The target was a bacterial secondary thiamine-phosphate synthase enzyme.

Target sequence: MQTIQLKTSHKSEMIEITEIVKEAVIRSGVSNGSCIVYSPHTTTGVLLFENVDPNLQRDYLAHMSRLVPKSDRYAHGTNADAHLKSALCGNSVSIPVVDAKLMLGQWQGIFFCEFDGPRDERTLYIKVVNG

Starting binder: SEHRELIYQAAKIHRSTLNRARWRKGSGLTAADVLRKRTAFWARLESMSVEELRVLLAELEAAQ

Backbone model:
Amino acid sequence: MQTIQLKTSHKSEMIEITEIVKEAVIRSGVSNGSCIVYSPHTTTGVLLFENVDPNLQRDYLAHMSRLVPKSDRYAHGTNADAHLKSALCGNSVSIPVVDAKLMLGQWQGIFFCEFDGPRDERTLYIKVVNG
Amino acid sequence: SEHRELIYQAAKIHRSTLNRARWRKGSGLTAADVLRKRTAFWARLESMSVEELRVLLAELEAAQ
């Protein structure tokens, strides 16, 4: 399993990590199996998303802010919106590996989302499972 | 449409180039820098004709 540390610079941010995950599959030596990408934080997310039209990243973050506005009315307190966004996004994806390649669709990328940044260090786990 | 297909192909090559540069040691590029550059390039592509896009795509493919 590979551990990656990411720095985030904004309150909300999407970072495309597709190339890091591809590198991790190569390093694993697994040709056929599954790749799990997981972030162990309750204020972050991992998703498969279109990575060609860059406007979609801004649209996603803007829409999440409309769905879960910042508010003092949440019982949890000051960062409750980040926790709710994280839960809506999800914290992991699984991608098939065939012939040492991630089986991503031609428009799919892998994204890490920050919902409570900036942070000097966010953790990402990449587990490639032989299958 | 051919116009949209050409935009997507050109944007895909540009994205790959920027993402490789982003993760290169000592690059200094942030995710925000990459998104800003990609957004500007996308707007440029949207302003181009099919003929201009064909020329640009050929140049991008040759430079890969």
């Amino acid at each position: 399993m590979q551990t990656i540390q990411l720095k985030t610079s904004h309150k909300s941010e999407m970072i495309e990590i597709t190339e890091i995950v591809k590198e991790a599959v190569i390093r694993s030596g697994v040709s056929n199996g599954s790749c799990i990408v997981y972030s162990p934080h309750t204020t972050t997310g991992v998703l498969l998303f279109e990575n060609v039209d860059p406007n979609l990243q801004r649209d996603y973050l803007a829409h999440m802010s409309r769905l879960v506005p910042k508010s003092d009315r949440y019982a949890h307190g000051t960062n409750a919106d980040a926790h709710l966004k994280s839960a809506l996004c999800g914290n992991s994806v699984s991608i098939p590996v065939v012939d040492a390649k991630l089986m991503l669709g031609q428009w799919q990328g892998i994204f890490f989302c920050e919902f409570d940044g900036p942070r000097d260090e966010r953790t990402l786990y990449i587990k490639v499972v032989n299958g | 449409s051919e116009h949209r297909e050409l935009i997507y192909q050109a944007a895909k090559i540009h994205r790959s180039t920027l993402n490789r540069a982003r993760w290169r040691k000592g690059s200094g590029l942030t995710a925000a820098d990459v998104l800003r550059k990609r957004t500007a390039f996308w707007a440029r592509l949207e302003s181009m004709s099919v003929e201009e896009l064909r020329v640009l795509l050929a140049e991008l493919e040759a430079a890969q």

All structures and binding effects described here were computed, and none was measured.

The first design put glutamate in place of the binder's Ser16, and predicted binding was unchanged. Neither side chain made a lasting contact with the target from this spot on the first helix, so the starting binder remained the reference.

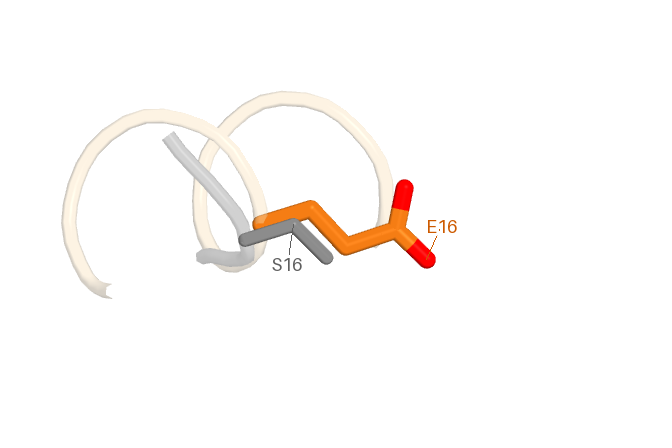
Glutamate (orange) in place of Ser16 (gray), with no target residue (blue in the close-ups) near enough to draw. These views use one predicted model apiece and draw its polar contacts as dashes; the text follows the consensus of the predictions, so the two can differ.

Phenylalanine in place of Ala11, on the same helix, ranked far worse. Alanine had only grazed the target's Val52, and the variant could not be placed reliably on the target. The ring may have been too bulky for the space available.

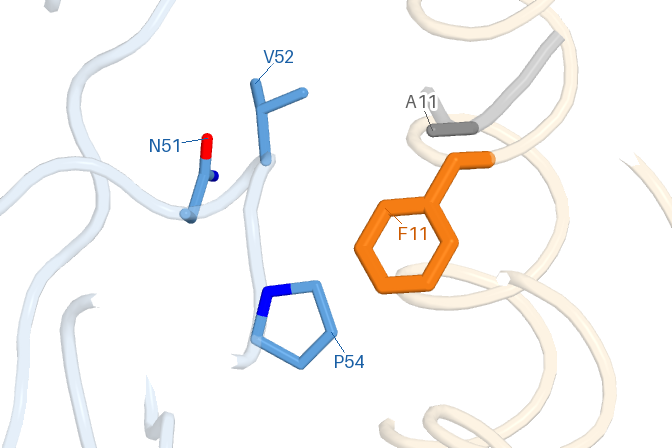
Phenylalanine in place of Ala11, with target Asn51, Val52 and Pro54.

Arginine in place of Ser16 was predicted to be harmless but brought no gain. Like serine and glutamate, it found no steady partner, suggesting that this position lay outside the interface and tolerated either charge.

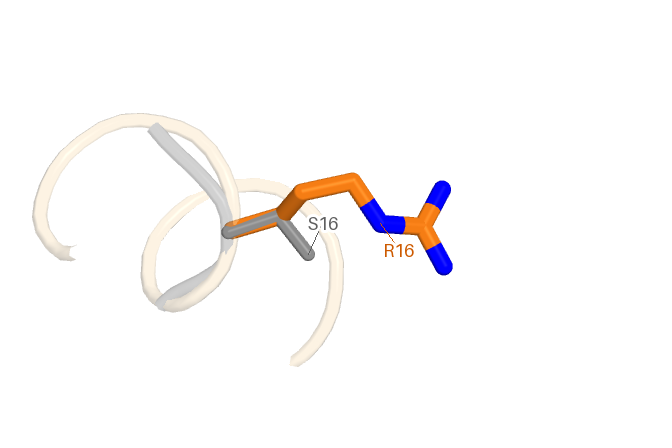
Arginine in place of Ser16, with no target residue close enough to show.

With tyrosine in place of Trp42, on the second helix, the modelled interaction got weaker. Tryptophan had lain across the target's Val52, Asp53 and Pro54, whereas tyrosine reached only the latter two. Losing the nonpolar contact with valine probably accounted for the cost.

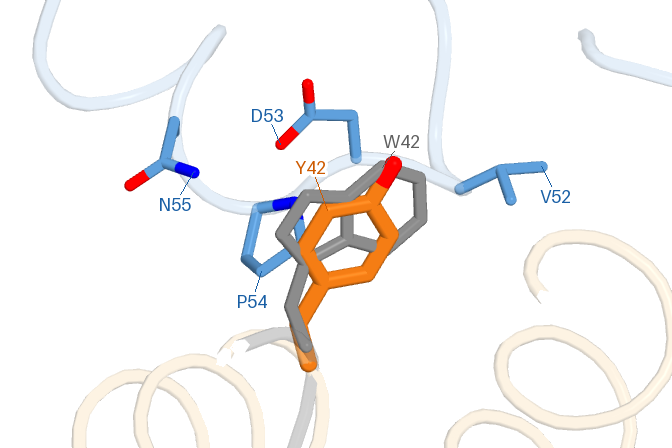
Tyrosine in place of Trp42, with target Val52, Asp53, Pro54 and Asn55.

Histidine in place of Asn19, on the first helix, ranked about level with the reference. It preserved the hydrogen bond to the target's Glu16 and also rested against that residue, but the extra contact brought no evident benefit, and asparagine stayed.

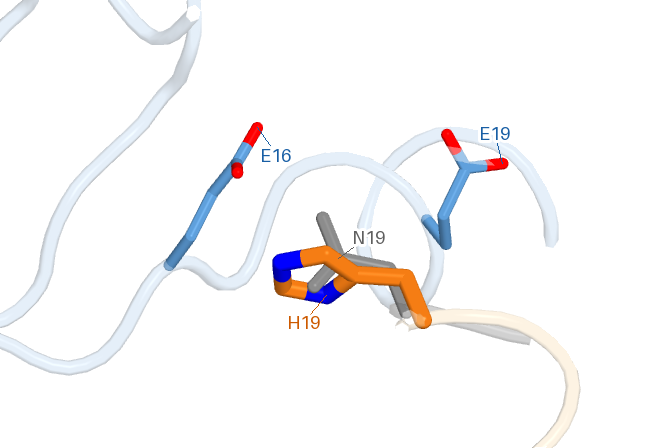
Histidine in place of Asn19, with target Glu16 and Glu19.

Predicted affinity rose with histidine in place of Lys12. Lysine had merely brushed the target's Val52 and Gln106, while histidine settled against its Trp107, plausibly because a flat ring suited that aromatic surface better than a flexible, charged chain. The binder's Arg15 also gained packing against target Glu16. This design became the reference.

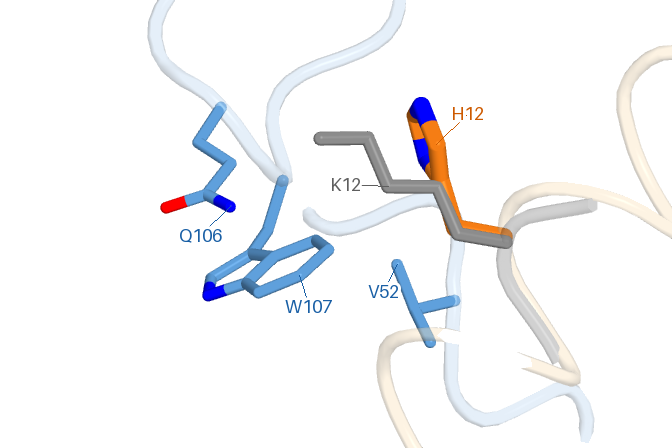
Histidine in place of Lys12, with target Val52, Gln106 and Trp107.

Glutamate in place of Trp23, on the first helix, greatly reduced predicted binding. Tryptophan had covered a hydrophobic patch formed by the target's Leu6, Ile15 and Ile20. Glutamate gave up that packing and brought a negative charge near the target's own Glu23, so repulsion probably compounded the loss.

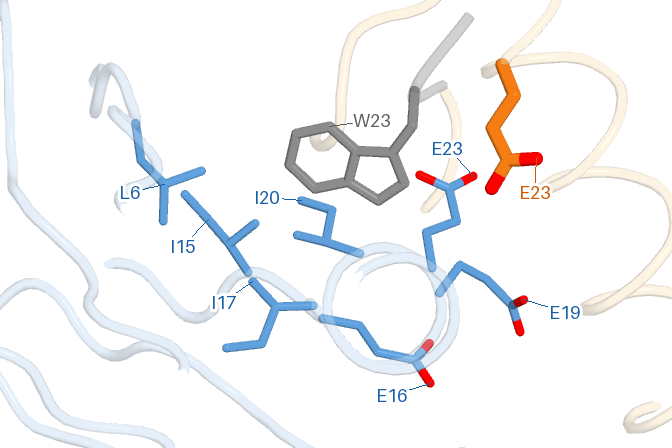
Glutamate in place of Trp23, with target residues including Leu6, Ile15, Ile20 and Glu23.

Lysine in place of Asn19 was predicted to be very harmful. Asparagine had hydrogen-bonded to the target's Glu16, and a positive charge might have seemed a natural partner, yet no dependable binding arrangement emerged. Since histidine had been tolerated, the site may have preferred a compact polar group to a long, charged one.

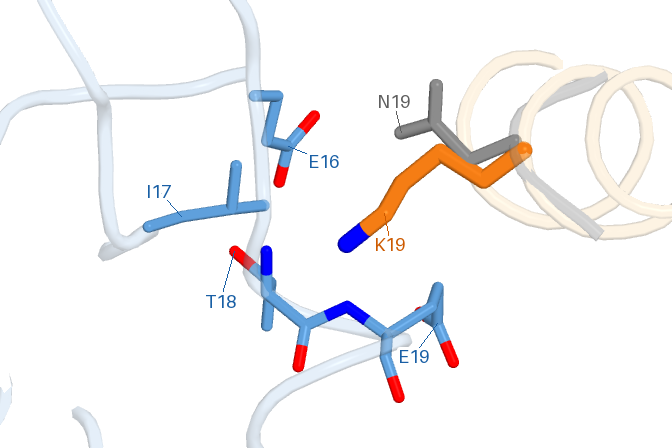
Lysine in place of Asn19, overlaid on the reference pose, with target Glu16, Ile17, Thr18 and Glu19.

Phenylalanine in place of Tyr8, early in the first helix, ranked worse. The ring still lay against the target's Glu50, Val52 and Trp107, but the hydrogen bond to Glu50 was gone. Because the replacement removed only the hydroxyl, that bond appeared to matter in its own right.

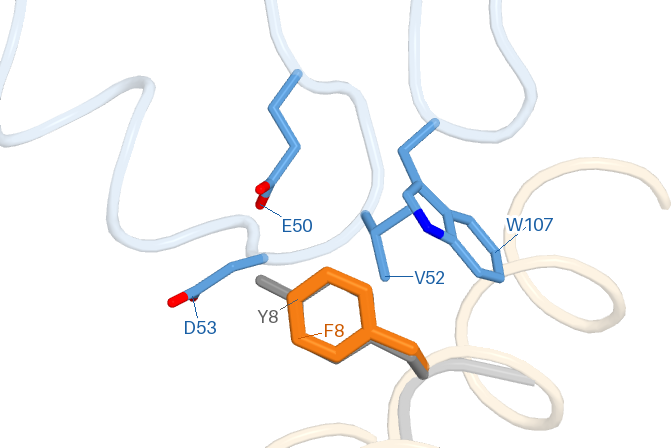
Phenylalanine in place of Tyr8, with target Glu50, Val52, Asp53 and Trp107.

With alanine in place of Arg38, on the second helix, the modelled interaction got stronger. Alanine kept the contact with target Pro54 but gave up hydrogen bonds to the backbone of Asn51 and Val52. Elsewhere, the binder's Arg15 gained a hydrogen bond to target Gln57 while losing its packing against Glu16 and its salt bridge with Glu19. The binder's Asn19 and Arg20 came to rest against target Glu16 and Glu19, respectively. Removing the long side chain may have let the interface settle more favorably, and this design, carrying His12 and Ala38, became the reference.

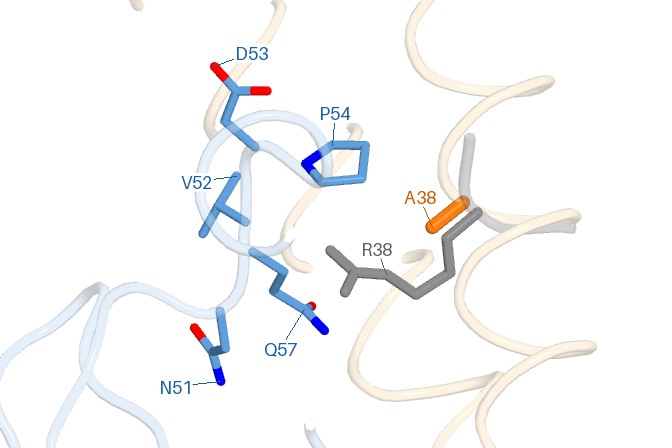
Alanine in place of Arg38, with target residues including Asn51, Val52, Pro54 and Gln57.

Predicted affinity fell sharply with phenylalanine in place of Trp23. In the reference, tryptophan touched the target's Leu6, Ile15 and Ile20 and hydrogen-bonded to the backbone of Glu16. Phenylalanine, smaller and lacking a donor, retained only Ile20, so an aromatic ring alone seemed insufficient.

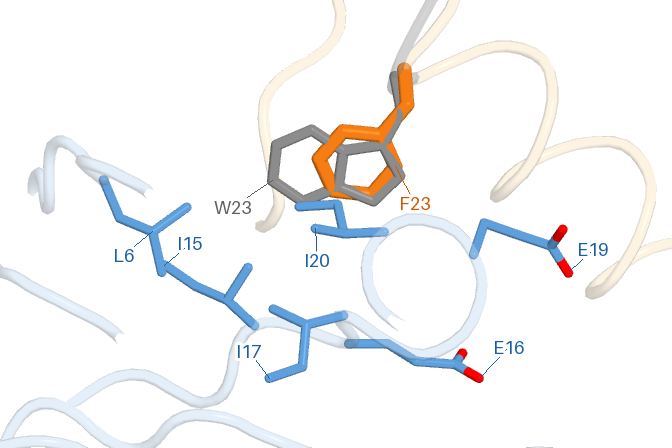
Phenylalanine in place of Trp23, with target residues including Leu6, Ile15, Glu16 and Ile20.

Lysine in place of Arg20, on the first helix, left predicted binding unchanged. Both long, positive side chains leaned on the target's Glu19, apparently to similar effect, and arginine was retained.

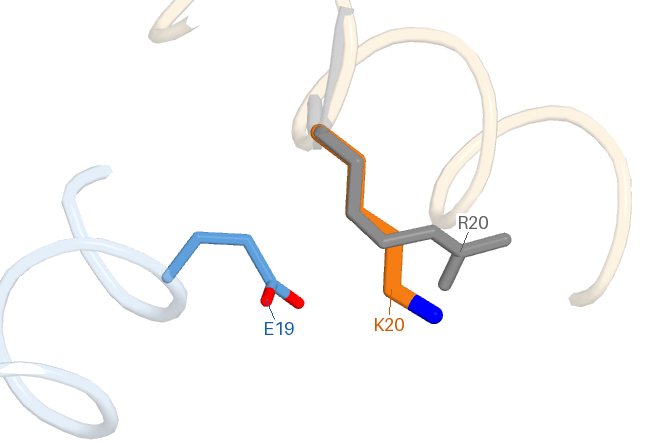
Lysine in place of Arg20, with target Glu19.

The design with leucine in place of Tyr8 ranked far worse. Leucine still met the target's Trp107, but lost the packing against Glu50 and Val52 along with the hydrogen bond to Glu50. Set beside the milder cost of phenylalanine, this suggested that both ring and hydroxyl contributed.

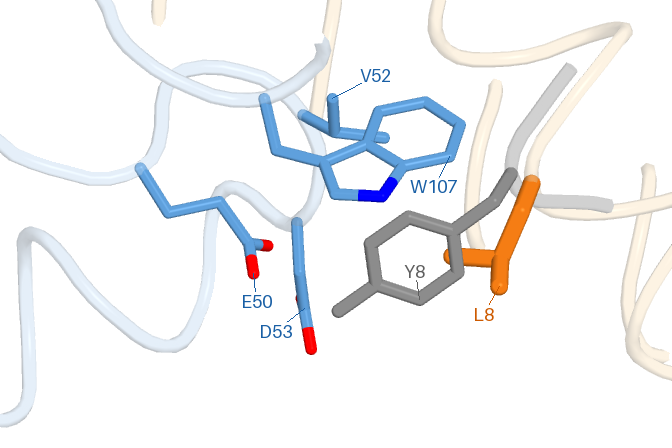
Leucine in place of Tyr8, with target Glu50, Val52, Asp53 and Trp107.

Valine in place of Thr39, on the second helix, was predicted to be very harmful. Threonine had both pressed against the target's Arg58 and hydrogen-bonded to it. Valine's similar shape pointed to the missing hydroxyl as the cause, although the modelled complex was too uncertain to confirm this.

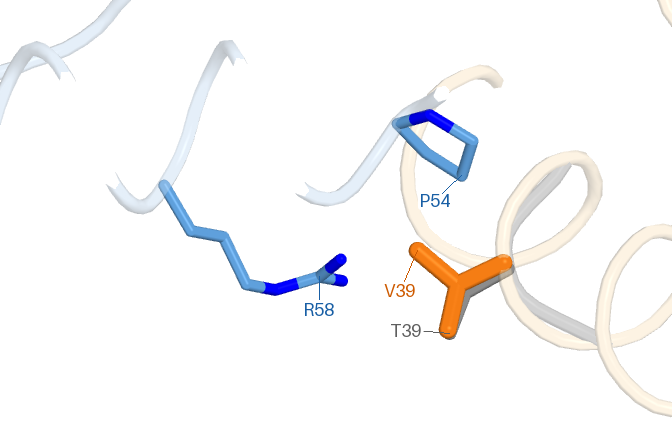
Valine in place of Thr39, overlaid on the reference pose, with target Pro54 and Arg58.

Phenylalanine in place of Arg22, on the first helix, improved predicted binding. Arginine had scarcely reached the target's Ile15, whereas the ring sat against it, probably a better match for that nonpolar side chain. The binder's Trp23 meanwhile let go of Ile15, its Asn19 shifted a hydrogen bond from the side chain of target Glu16 to the backbone, and its Arg15 gained packing and a backbone hydrogen bond at target Val52. Phe22 joined His12 and Ala38 in the reference.

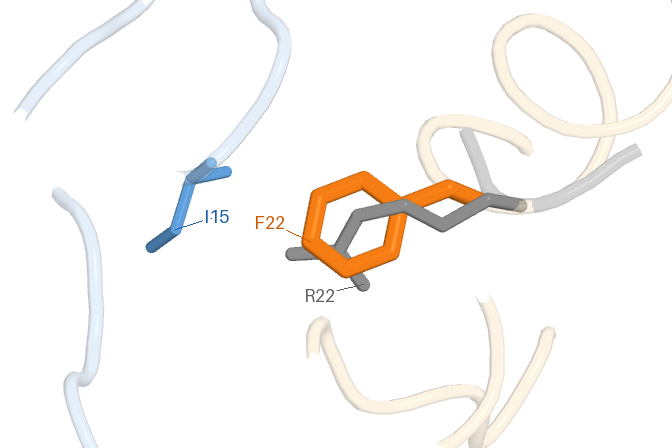
Phenylalanine in place of Arg22, with target Ile15.

With tyrosine in place of Trp23, the modelled interaction got much weaker. Tyrosine kept the hydrogen bond to the backbone of target Glu16 and the contact with Ile20, but lost Ile4, Leu6 and Ile17. The binder's Arg15 also lost its hold on target Val52, and its Asn19 returned from the backbone of Glu16 to the side chain. A donor apparently could not make up for tryptophan's broad surface.

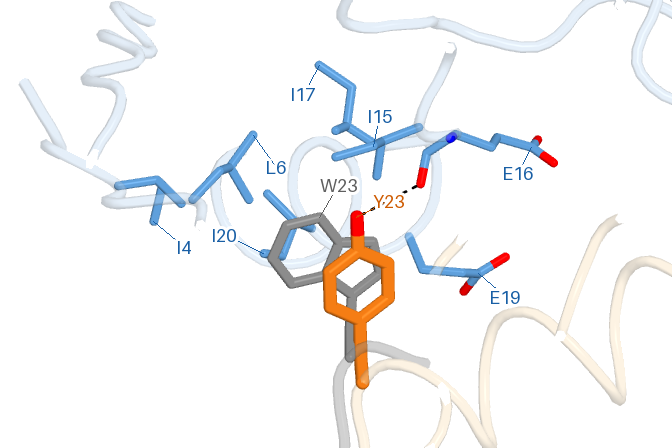
Tyrosine in place of Trp23, with target residues including Ile4, Leu6, Glu16, Ile17 and Ile20.

The best design overall carried histidine in place of Lys12, phenylalanine in place of Arg22 and alanine in place of Arg38. It ranked far better than the starting binder, and its interface was predicted with confidence.

Final binder: SEHRELIYQAAHIHRSTLNRAFWRKGSGLTAADVLRKATAFWARLESMSVEELRVLLAELEAAQ

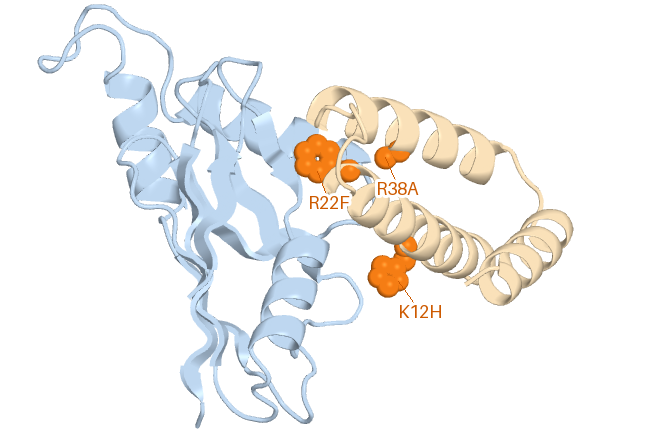
The whole final complex, with the target pale blue, the binder pale orange and the replaced side chains as orange spheres.

The predictions favored a binder with aromatic side chains on two patches of the target. On one, binder Trp23 covered target Ile4, Leu6, Ile17 and Ile20, with binder Phe22 taking up the neighboring Ile15. On the other, binder Tyr8, His12 and Trp42 surrounded target Val52 and between them reached Glu50, Pro54 and Trp107. The preferred polar groups on the binder were hydroxyls at positions 8 and 39 and a compact hydrogen-bonding residue at 19. Its Arg15 formed a salt bridge with target Glu16 but was never replaced, so its importance went untested. Alanine served better than arginine at binder position 38, while 16 accepted either charge and 20 either arginine or lysine.

The predictions argued against shrinking the binder's rings at 8, 23 or 42, removing either hydroxyl, or putting a bulky ring at 11, lysine at 19 or a negative charge at 23.